User: The target is an archaeal protein adenylyltransferase, or possibly one domain of it.

Its sequence: MELSKEEIIKTLEKHRSYLHSCGLRSISLFGSFASGDFSRKSDIDFLVEFQEGRGLFRDTTNVKEFLEKLFDRRIDIVKPTLIRDELKSDILEGKRYEAKI

The starting antibody Fv: VH: EVQLVQSGAEVKKPGSSVKVSCKASGYIFSPPFLHWVRQAPGQSLEWIGYIMTLVDMTDYNQKFKNRATLTVDNPTNTAYMELSSLRSEDTAFYYCVNFGDIPSYWGQGTLVTVSS VL: DIQLTQSPSTLSASVGDRVTITCRASESLLQDGINFLTWFQQKPGKAPKLLMYAADKLQSGVPSRFSGSGSGTEFTLTISSLQPDDFATYYCQQQLKTPYSFGQGTKVEVK

This is the structural model for those sequences.
């Protein structure tokens, strides 16, 4: 099944309680699926923020595993504090679509 | 505070099945994953699989994929691990585990003995 | 699947000794600056207890004589001065990708 940015966001919002239980505060779609420039092999890129005291060790991996099973596709998780300076404008100022969770 | 309380020891014949329960007293810590791990007496630990609680998604160690079944009854906050076609090498302590972001919470373990 | 190999399998030691246990992974456990390697201590009849996470970070309540080091594929757990409470079996586990495998264990026993 071909995924769209609208379908991805809708699916995330359907699972908002689960995403909160995984420690997330926010999640946004960016990259090729947000711009519409994706292929059948493109990873789905998410920018995430965790609740205070979360995201220190396993939380990122757990979110990734959930999203990979949910979307049946490779998932890249990016945290704002880990974005290299040379990539910040591309990621933070590019097209992003935040799911309401 | 979450505690994981498992069902009691079981003695089984080869070829039968066992179902071990794991009840969370209180709220399950986030993340909402419950893992199962076993340890044969005197041996190392072996990861069996996990279930994502509330959404009923599972992943299994390939070694157990055709014999292990993980389920959860969300209203009672109780997870189950069923292992079928038991053999003597399945004799082990079985643990349910919530691997939190940093701390881990382990059940007390359930000894399953398989002997003729 | 990621395989973890510990050495030694058994170690005889006396109170006060410096003890070193190694864990080797068949592929790198480093992702995004984090090593997904944990260390557990287990005493007979008990569930494992978390000692170290992210290879070198000490779990709250664990004595400072325990330390961890290493990155990528090679990791070390060190007990700087062995105490009577430290005679136990130690396991490494990788938590990067399923199946979340364990090392075979290292039993530290009284010399």

Where is the site?

Expert: It is mostly helical, taking in Tyr18 to Cys22 and Arg58 to Leu70, with a loop from Arg54 to Phe57. Antibody residues are marked HC or LC, for heavy or light chain, and numbered sequentially along each chain; unmarked residues belong to the target. Every structure and outcome here is a computed prediction, not an experimental measurement.

User: HC Asp101 hydrogen-bonds to the target's backbone from Gly55 through Asp59. What does HC Asp101Ser do?

Expert: It scores level with the starting design, which remains the incumbent, the best so far. Serine makes no lasting contact, while HC Ile102 picks up Phe57 and LC Phe36 picks up Arg58. These gains, or relief from repulsion by Asp59, may offset the lost bonds.

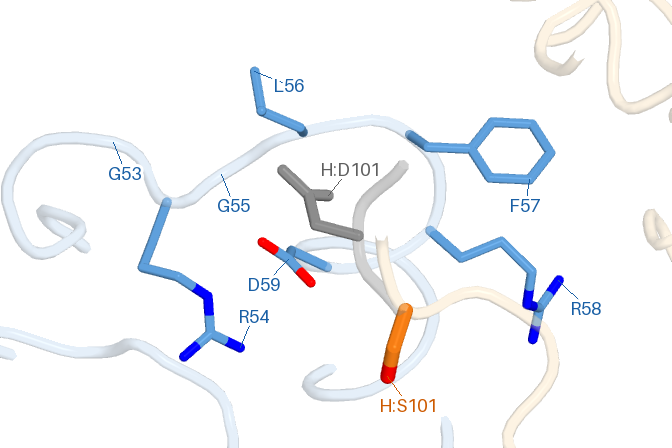
HC Asp101Ser beside target residues Gly53 to Asp59, with the old side chain gray, the new one orange and the target blue. Each close-up shows one of several predicted models, with close polar atoms joined by dashes; the discussion ignores those that don't recur across predictions.

User: HC Met52 lies against Tyr18, Glu65, Phe66 and Lys69, HC Leu54 against Tyr18, and LC Phe36 against Phe57. What about HC Met52Ser, HC Leu54Ile and LC Phe36Tyr together?

Expert: The predicted effect is negative. HC Ile54 and LC Tyr36 keep their partners, and the tyrosine adds a hydrogen bond to Thr61, but HC Ser52 only grazes Tyr18. Losing methionine's long nonpolar side chain is a plausible cause, though it is not isolated.

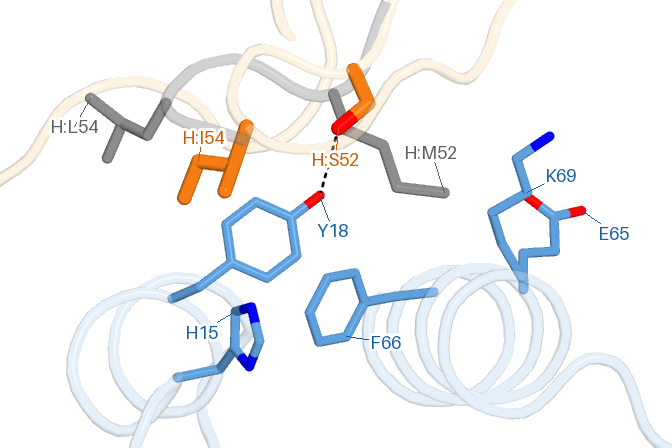
HC Met52Ser and HC Leu54Ile near Tyr18, Glu65, Phe66 and Lys69.

User: LC Ala54 touches Phe57. How does LC Ala54Phe fare?

Expert: It scores below the incumbent. The new ring still meets Phe57 but finds no further partner. Several antibody side chains already surround Phe57, so there may be little room for extra bulk.

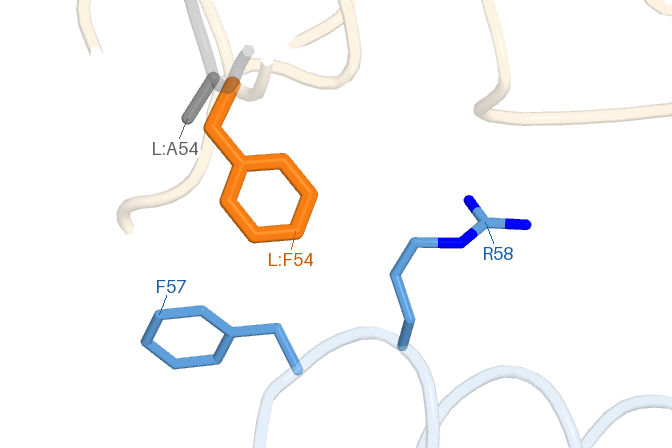
LC Ala54Phe near Phe57 and Arg58, with the old binder laid onto the new pose.

User: HC Pro32 nestles against Tyr18, Ser21 and Cys22, with a backbone hydrogen bond to Tyr18. HC Phe33 touches Asn62, and LC Phe36 touches Phe57. Suppose we combine HC Pro32Phe, HC Phe33Leu and LC Phe36Leu?

Expert: The calculation strongly disfavors that. HC Phe32 retains only Ser21, HC Leu33 merely brushes the target, and LC Leu36 keeps Phe57. Compact, rigid proline may fit where a large ring cannot, but any of the replacements could contribute.

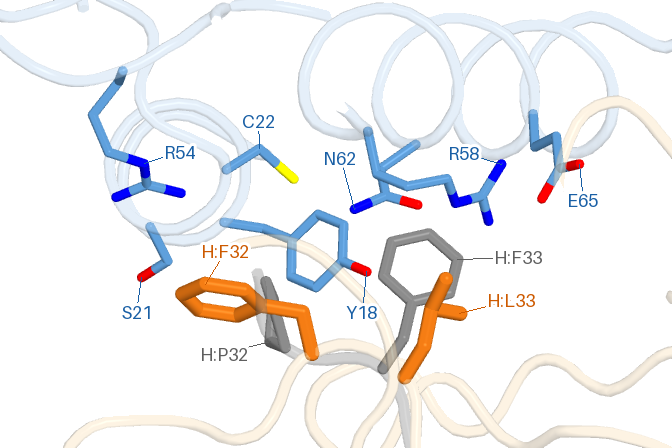
HC Pro32Phe and HC Phe33Leu near Tyr18, Ser21, Cys22 and Asn62.

User: LC Lys97 just reaches Glu65. What if LC Lys97Asp reverses its charge?

Expert: The predicted effect is neutral. Aspartate stays clear of the target, suggesting that the lysine's glancing contact adds little.

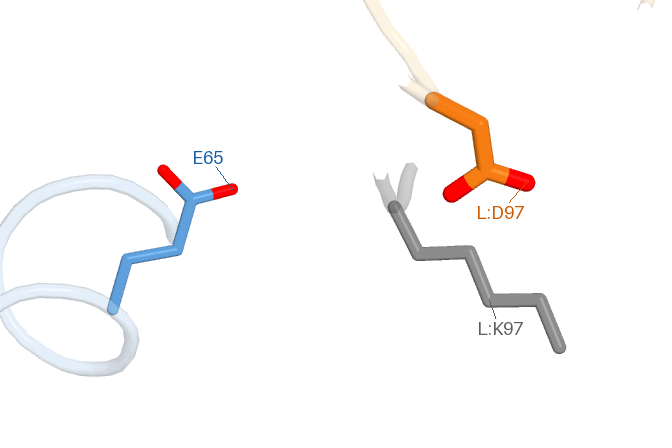
LC Lys97Asp near Glu65.

User: What about HC Phe33Arg, replacing the ring that rests on Asn62?

Expert: It ties with the incumbent. Arginine forms a salt bridge with Glu65 and a hydrogen bond to the Asn62 backbone. However, it sits near the positive Arg58, and the hydrogen bonds from HC Tyr50 to Glu65 and HC Pro32 to Tyr18 disappear. Gains and losses may cancel.

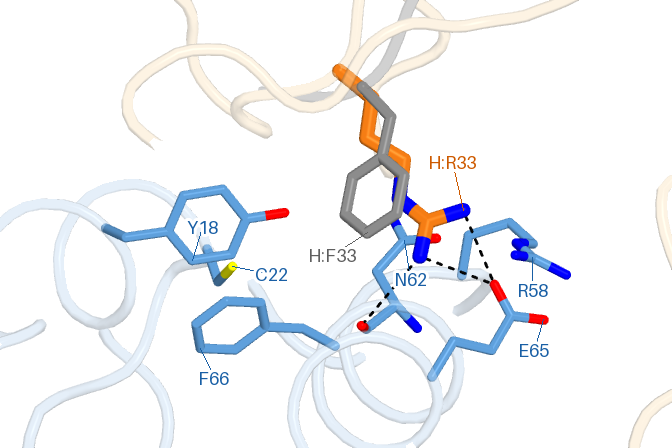
HC Phe33Arg among Arg58, Asn62, Glu65 and Phe66.

User: HC Pro31 also touches Asn62. Does HC Pro31Tyr change anything?

Expert: The calculation has no real preference. Tyrosine finds no stable partner, so the proline's contact appears dispensable.

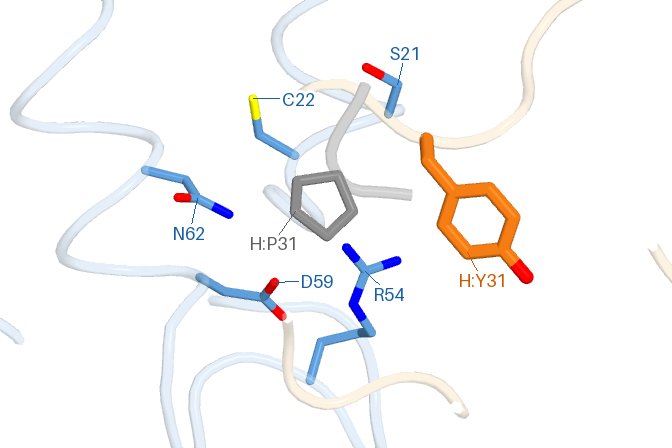
HC Pro31Tyr near Ser21, Arg54, Asp59 and Asn62.

User: HC Pro32 sits by Tyr18, Ser21 and Cys22, HC Tyr50 touches Lys69 and hydrogen-bonds to Glu65, and HC Asp101 holds the Gly55 to Asp59 backbone. What comes of HC Pro32Lys, HC Tyr50Gly and HC Asp101Asn?

Expert: This variant scores far below the incumbent. The prediction cannot place it reliably on the target, so its contacts are unknown. Since serine is tolerated at HC 101, suspicion leans toward the other replacements or the combination.

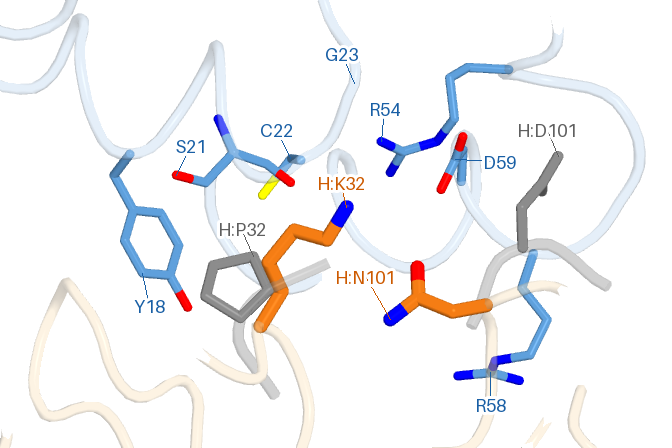
HC Asp101Asn and HC Pro32Lys near Tyr18, Cys22, Arg58 and Asp59, with the variant laid onto the earlier design's pose.

User: HC Ser30 hydrogen-bonds to Arg54 and the Ser21 backbone. And with HC Ser30Thr?

Expert: The outcome is essentially unchanged, although threonine keeps neither bond. They also vanish in many variants that leave the serine alone, so they are probably fragile.

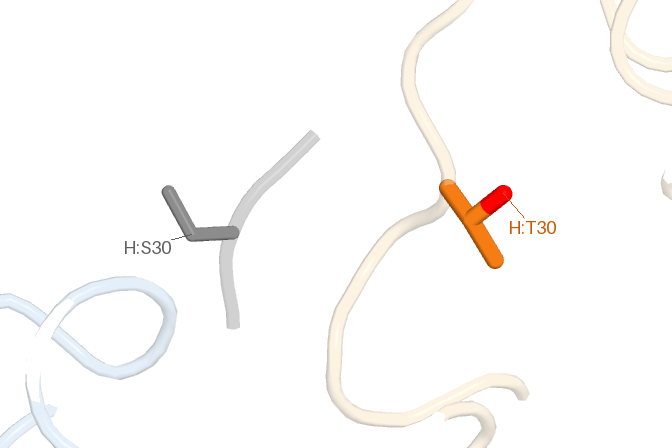
HC Ser30Thr, with the old binder laid onto the new pose and no target residue close enough to draw.

User: HC Met57 covers Phe66, Lys69 and Leu70. How does HC Met57Phe compare?

Expert: It scores about the same. The ring covers the same residues, although HC Tyr50 and HC Asp59 lose some contact with Lys69. Either greasy side chain seems to suit this largely nonpolar patch.

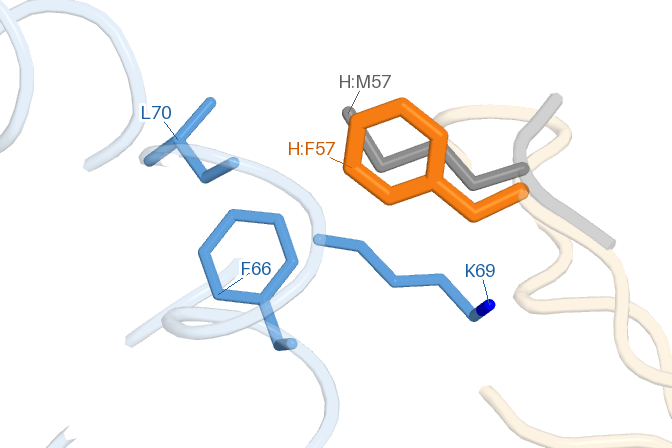
HC Met57Phe against Phe66, Lys69 and Leu70.

User: The HC Thr58 backbone hydrogen-bonds to Lys69, HC Tyr50 meets Glu65 and Lys69, and HC Pro32 meets Tyr18, Ser21 and Cys22. What about HC Pro32Met, HC Tyr50Gln and HC Thr58Tyr?

Expert: That combination is disfavored by the calculation. HC Met32 only skims Tyr18 and Ser21, while the other new residues lose their hold on the target. Every variant lacking HC Pro32 fares poorly, which hints that it matters, but each carries other replacements too.

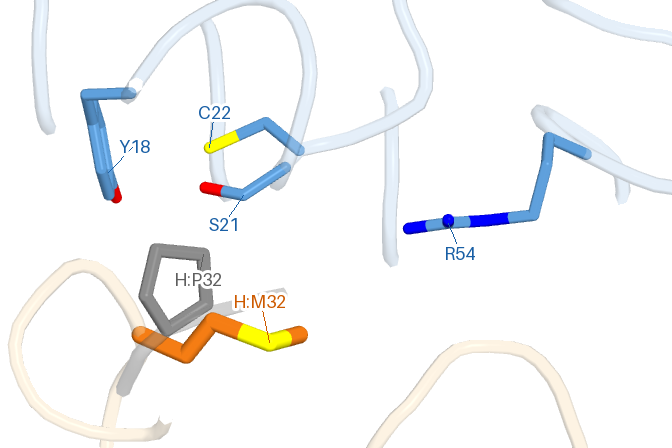
HC Pro32Met near Tyr18, Ser21, Cys22 and Arg54.

User: LC Gln31 lightly touches Lys64. What does LC Gln31Tyr do?

Expert: The predicted effect is positive, and this variant becomes the incumbent. Tyrosine lies against Thr60 and Lys64 and hydrogen-bonds to Asp76 and the Ile77 backbone. Nearby, LC Asp32 gains a salt bridge with Lys79, and LC Phe36 reaches Thr61. The wider footprint may help, but so may simply exchanging glutamine for something less polar.

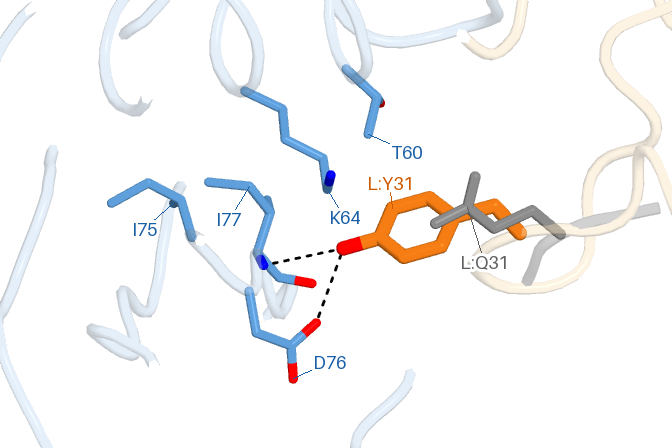
LC Gln31Tyr near Thr60, Lys64, Asp76 and Ile77.

User: LC Leu37 has only marginal contact with Phe57. What about LC Leu37Val?

Expert: It scores on a par with the new incumbent. Valine is equally peripheral, which probably explains the indifference.

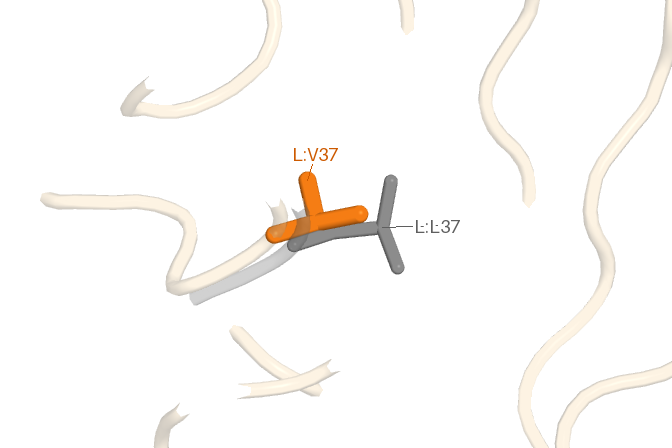
LC Leu37Val, with no target residue close enough to draw.

User: Lys69 has a backbone hydrogen bond from HC Thr58 and a salt bridge from HC Asp59, while LC Tyr100 hydrogen-bonds to Glu65. How do HC Thr58Asp, HC Asp59Glu and LC Tyr100Phe fare together?

Expert: They score below the incumbent. HC Glu59 preserves the salt bridge, but HC Asp58 hardly reaches Lys69. LC Phe100, lacking the hydroxyl, gives up Glu65 and leans on Arg58. The lost hydrogen bonds could be responsible, with no single replacement identifiable as the cause.

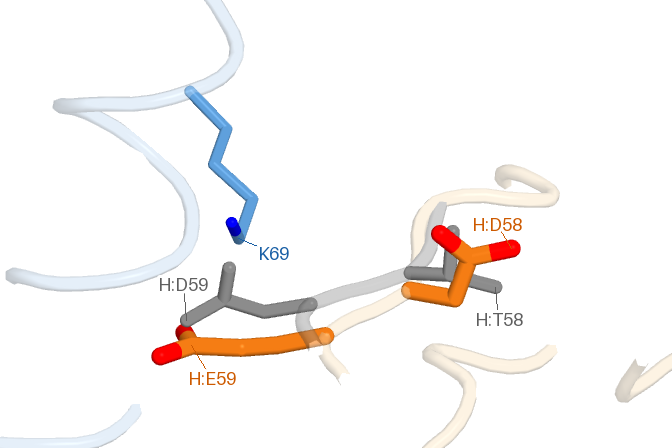
HC Asp59Glu and HC Thr58Asp near Lys69.

User: LC Tyr31 meets Thr60, Lys64, Asp76 and Ile77. What happens with LC Tyr31Leu?

Expert: The predicted effect is negligible, so tyrosine stays. Yet leucine has no persistent contact, and the LC Asp32 bridge to Lys79 disappears. The contacts do not explain this tie, and it casts doubt on them as the source of tyrosine's gain.

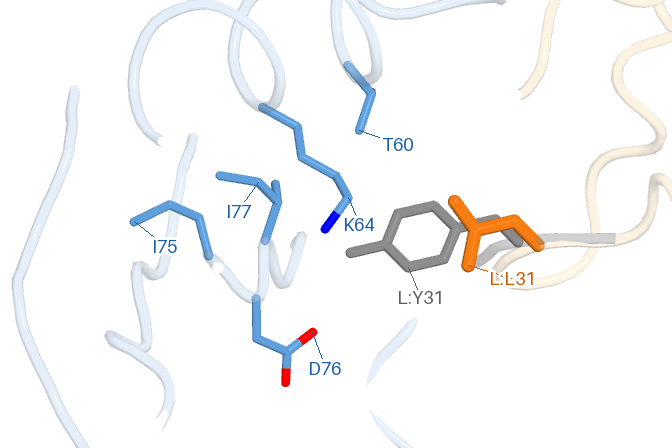
LC Tyr31Leu near Thr60, Lys64, Asp76 and Ile77.

User: HC Asp101 bonds to the Gly55 to Asp59 backbone, HC Ile102 touches Leu56, and LC Gln95 hydrogen-bonds to Arg58 and Thr61. What about HC Asp101Tyr, HC Ile102Gln and LC Gln95Asp?

Expert: The predicted effect is strongly negative. HC Tyr101 rests on Leu56 and Phe57 without the backbone bonds, HC Gln102 loses contact, and LC Asp95 forms a salt bridge with Arg58. Serine at HC 101 sheds those bonds harmlessly, so tyrosine's bulk or the other, more polar replacements are likelier causes.

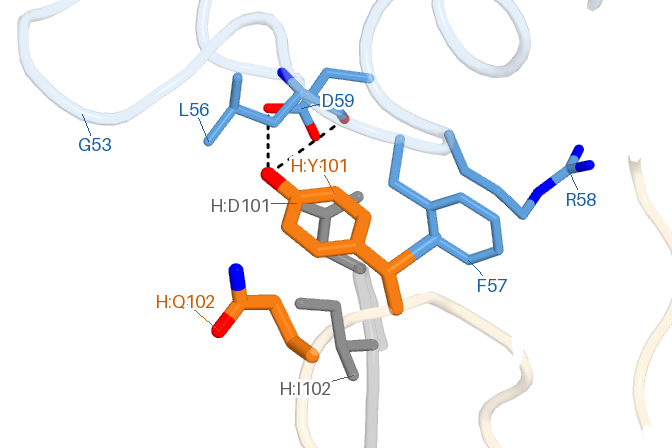
HC Asp101Tyr and HC Ile102Gln near Leu56, Phe57, Arg58 and Asp59, with the old binder laid onto the new pose.

User: In the incumbent, HC Pro31 brushes Ser21, Arg54, Asp59 and Asn62, HC Phe33 rests on Asn62, and HC Thr53 grazes Tyr18. What about HC Pro31Leu, HC Phe33Arg and HC Thr53Ile?

Expert: The calculation favors this variant, which takes over as incumbent. HC Arg33 hydrogen-bonds to Asn62 and forms a salt bridge with Glu65, which HC Tyr50 releases. HC Leu31 and HC Ile53 make only faint contact, while HC Leu54 gains Ser17, and HC Asp101 and LC Phe36 close against Arg58. Arginine alone is neutral in the starting design, so the gain may depend on the combination or come from the other replacements.

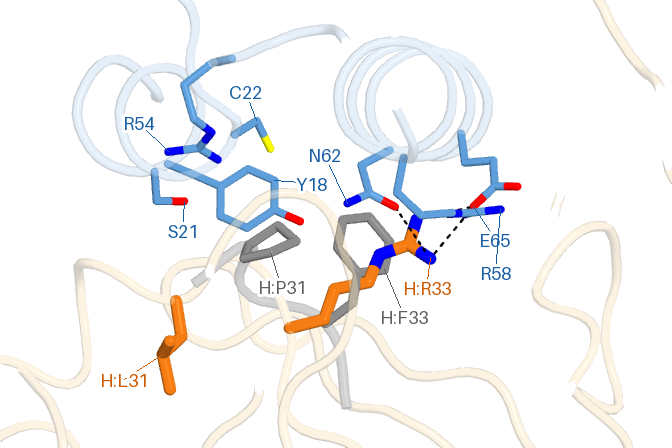
HC Phe33Arg and HC Pro31Leu near Ser21, Arg58, Asn62 and Glu65.

User: HC Met57 still covers Phe66, Lys69 and Leu70. What does HC Met57Ile do?

Expert: It scores much like the incumbent, which stays. The shorter isoleucine keeps Phe66 and Lys69 but misses Leu70, suggesting that this last contact is optional.

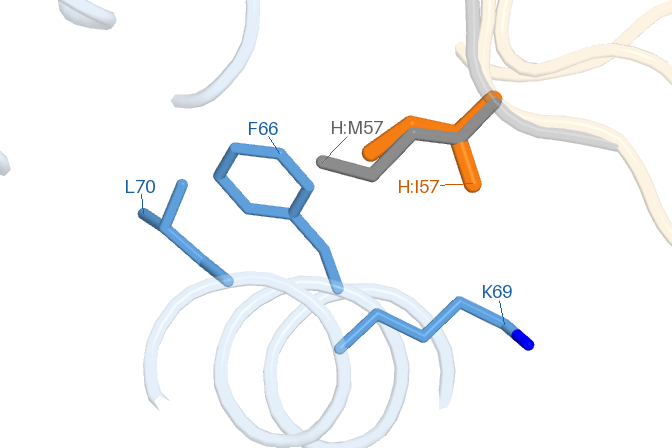
HC Met57Ile near Phe66, Lys69 and Leu70.

User: Which design is best overall?

Expert: The one carrying LC Gln31Tyr, HC Pro31Leu, HC Phe33Arg and HC Thr53Ile. It scores above the start and its interface is confidently predicted, though LC Tyr31 is no longer among the steady contacts.

Its sequence: VH: EVQLVQSGAEVKKPGSSVKVSCKASGYIFSLPRLHWVRQAPGQSLEWIGYIMILVDMTDYNQKFKNRATLTVDNPTNTAYMELSSLRSEDTAFYYCVNFGDIPSYWGQGTLVTVSS VL: DIQLTQSPSTLSASVGDRVTITCRASESLLYDGINFLTWFQQKPGKAPKLLMYAADKLQSGVPSRFSGSGSGTEFTLTISSLQPDDFATYYCQQQLKTPYSFGQGTKVEVK

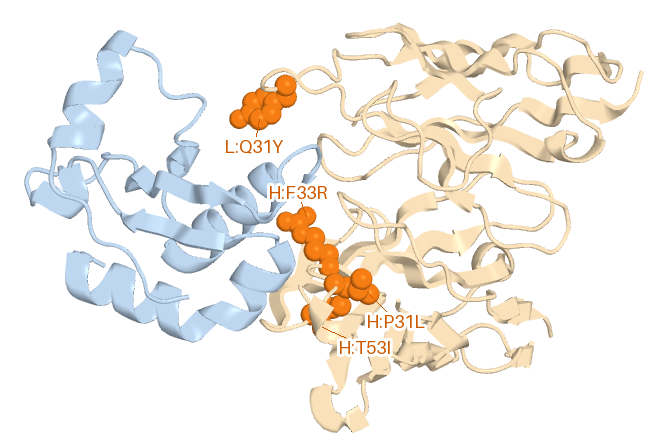
The final complex, with the target pale blue, the binder pale orange and side chains that differ from the start as orange spheres.

User: So what does this target want from a binder?

Expert: The predictions favor nonpolar cover on two patches. Phe57 is surrounded by LC Ile34, Phe36, Thr38, Tyr53, Ala54 and Gln95, and small alanine is preferred to phenylalanine at LC 54. The helical face around Tyr18, Phe66 and Lys69 takes HC Pro32, Met52, Leu54, Val55 and Met57. Phenylalanine or isoleucine also serves at HC 57.

Between the patches, the best design uses polar groups: HC Arg33 for Asn62 and Glu65, and LC Gln95 and LC Tyr100 for Arg58. HC Asp101 meets the Leu56 to Asp59 backbone, although serine does as well in the starting design. At the edge, LC 31 favors tyrosine over glutamine, with leucine comparable to tyrosine.

Avoid bulk at LC 54. On the weaker evidence of combined replacements, also avoid replacing HC Pro32, shrinking HC Met52 or HC Tyr50, or putting a large ring at HC 101. An added salt bridge or hydrogen bond does not by itself ensure a better prediction.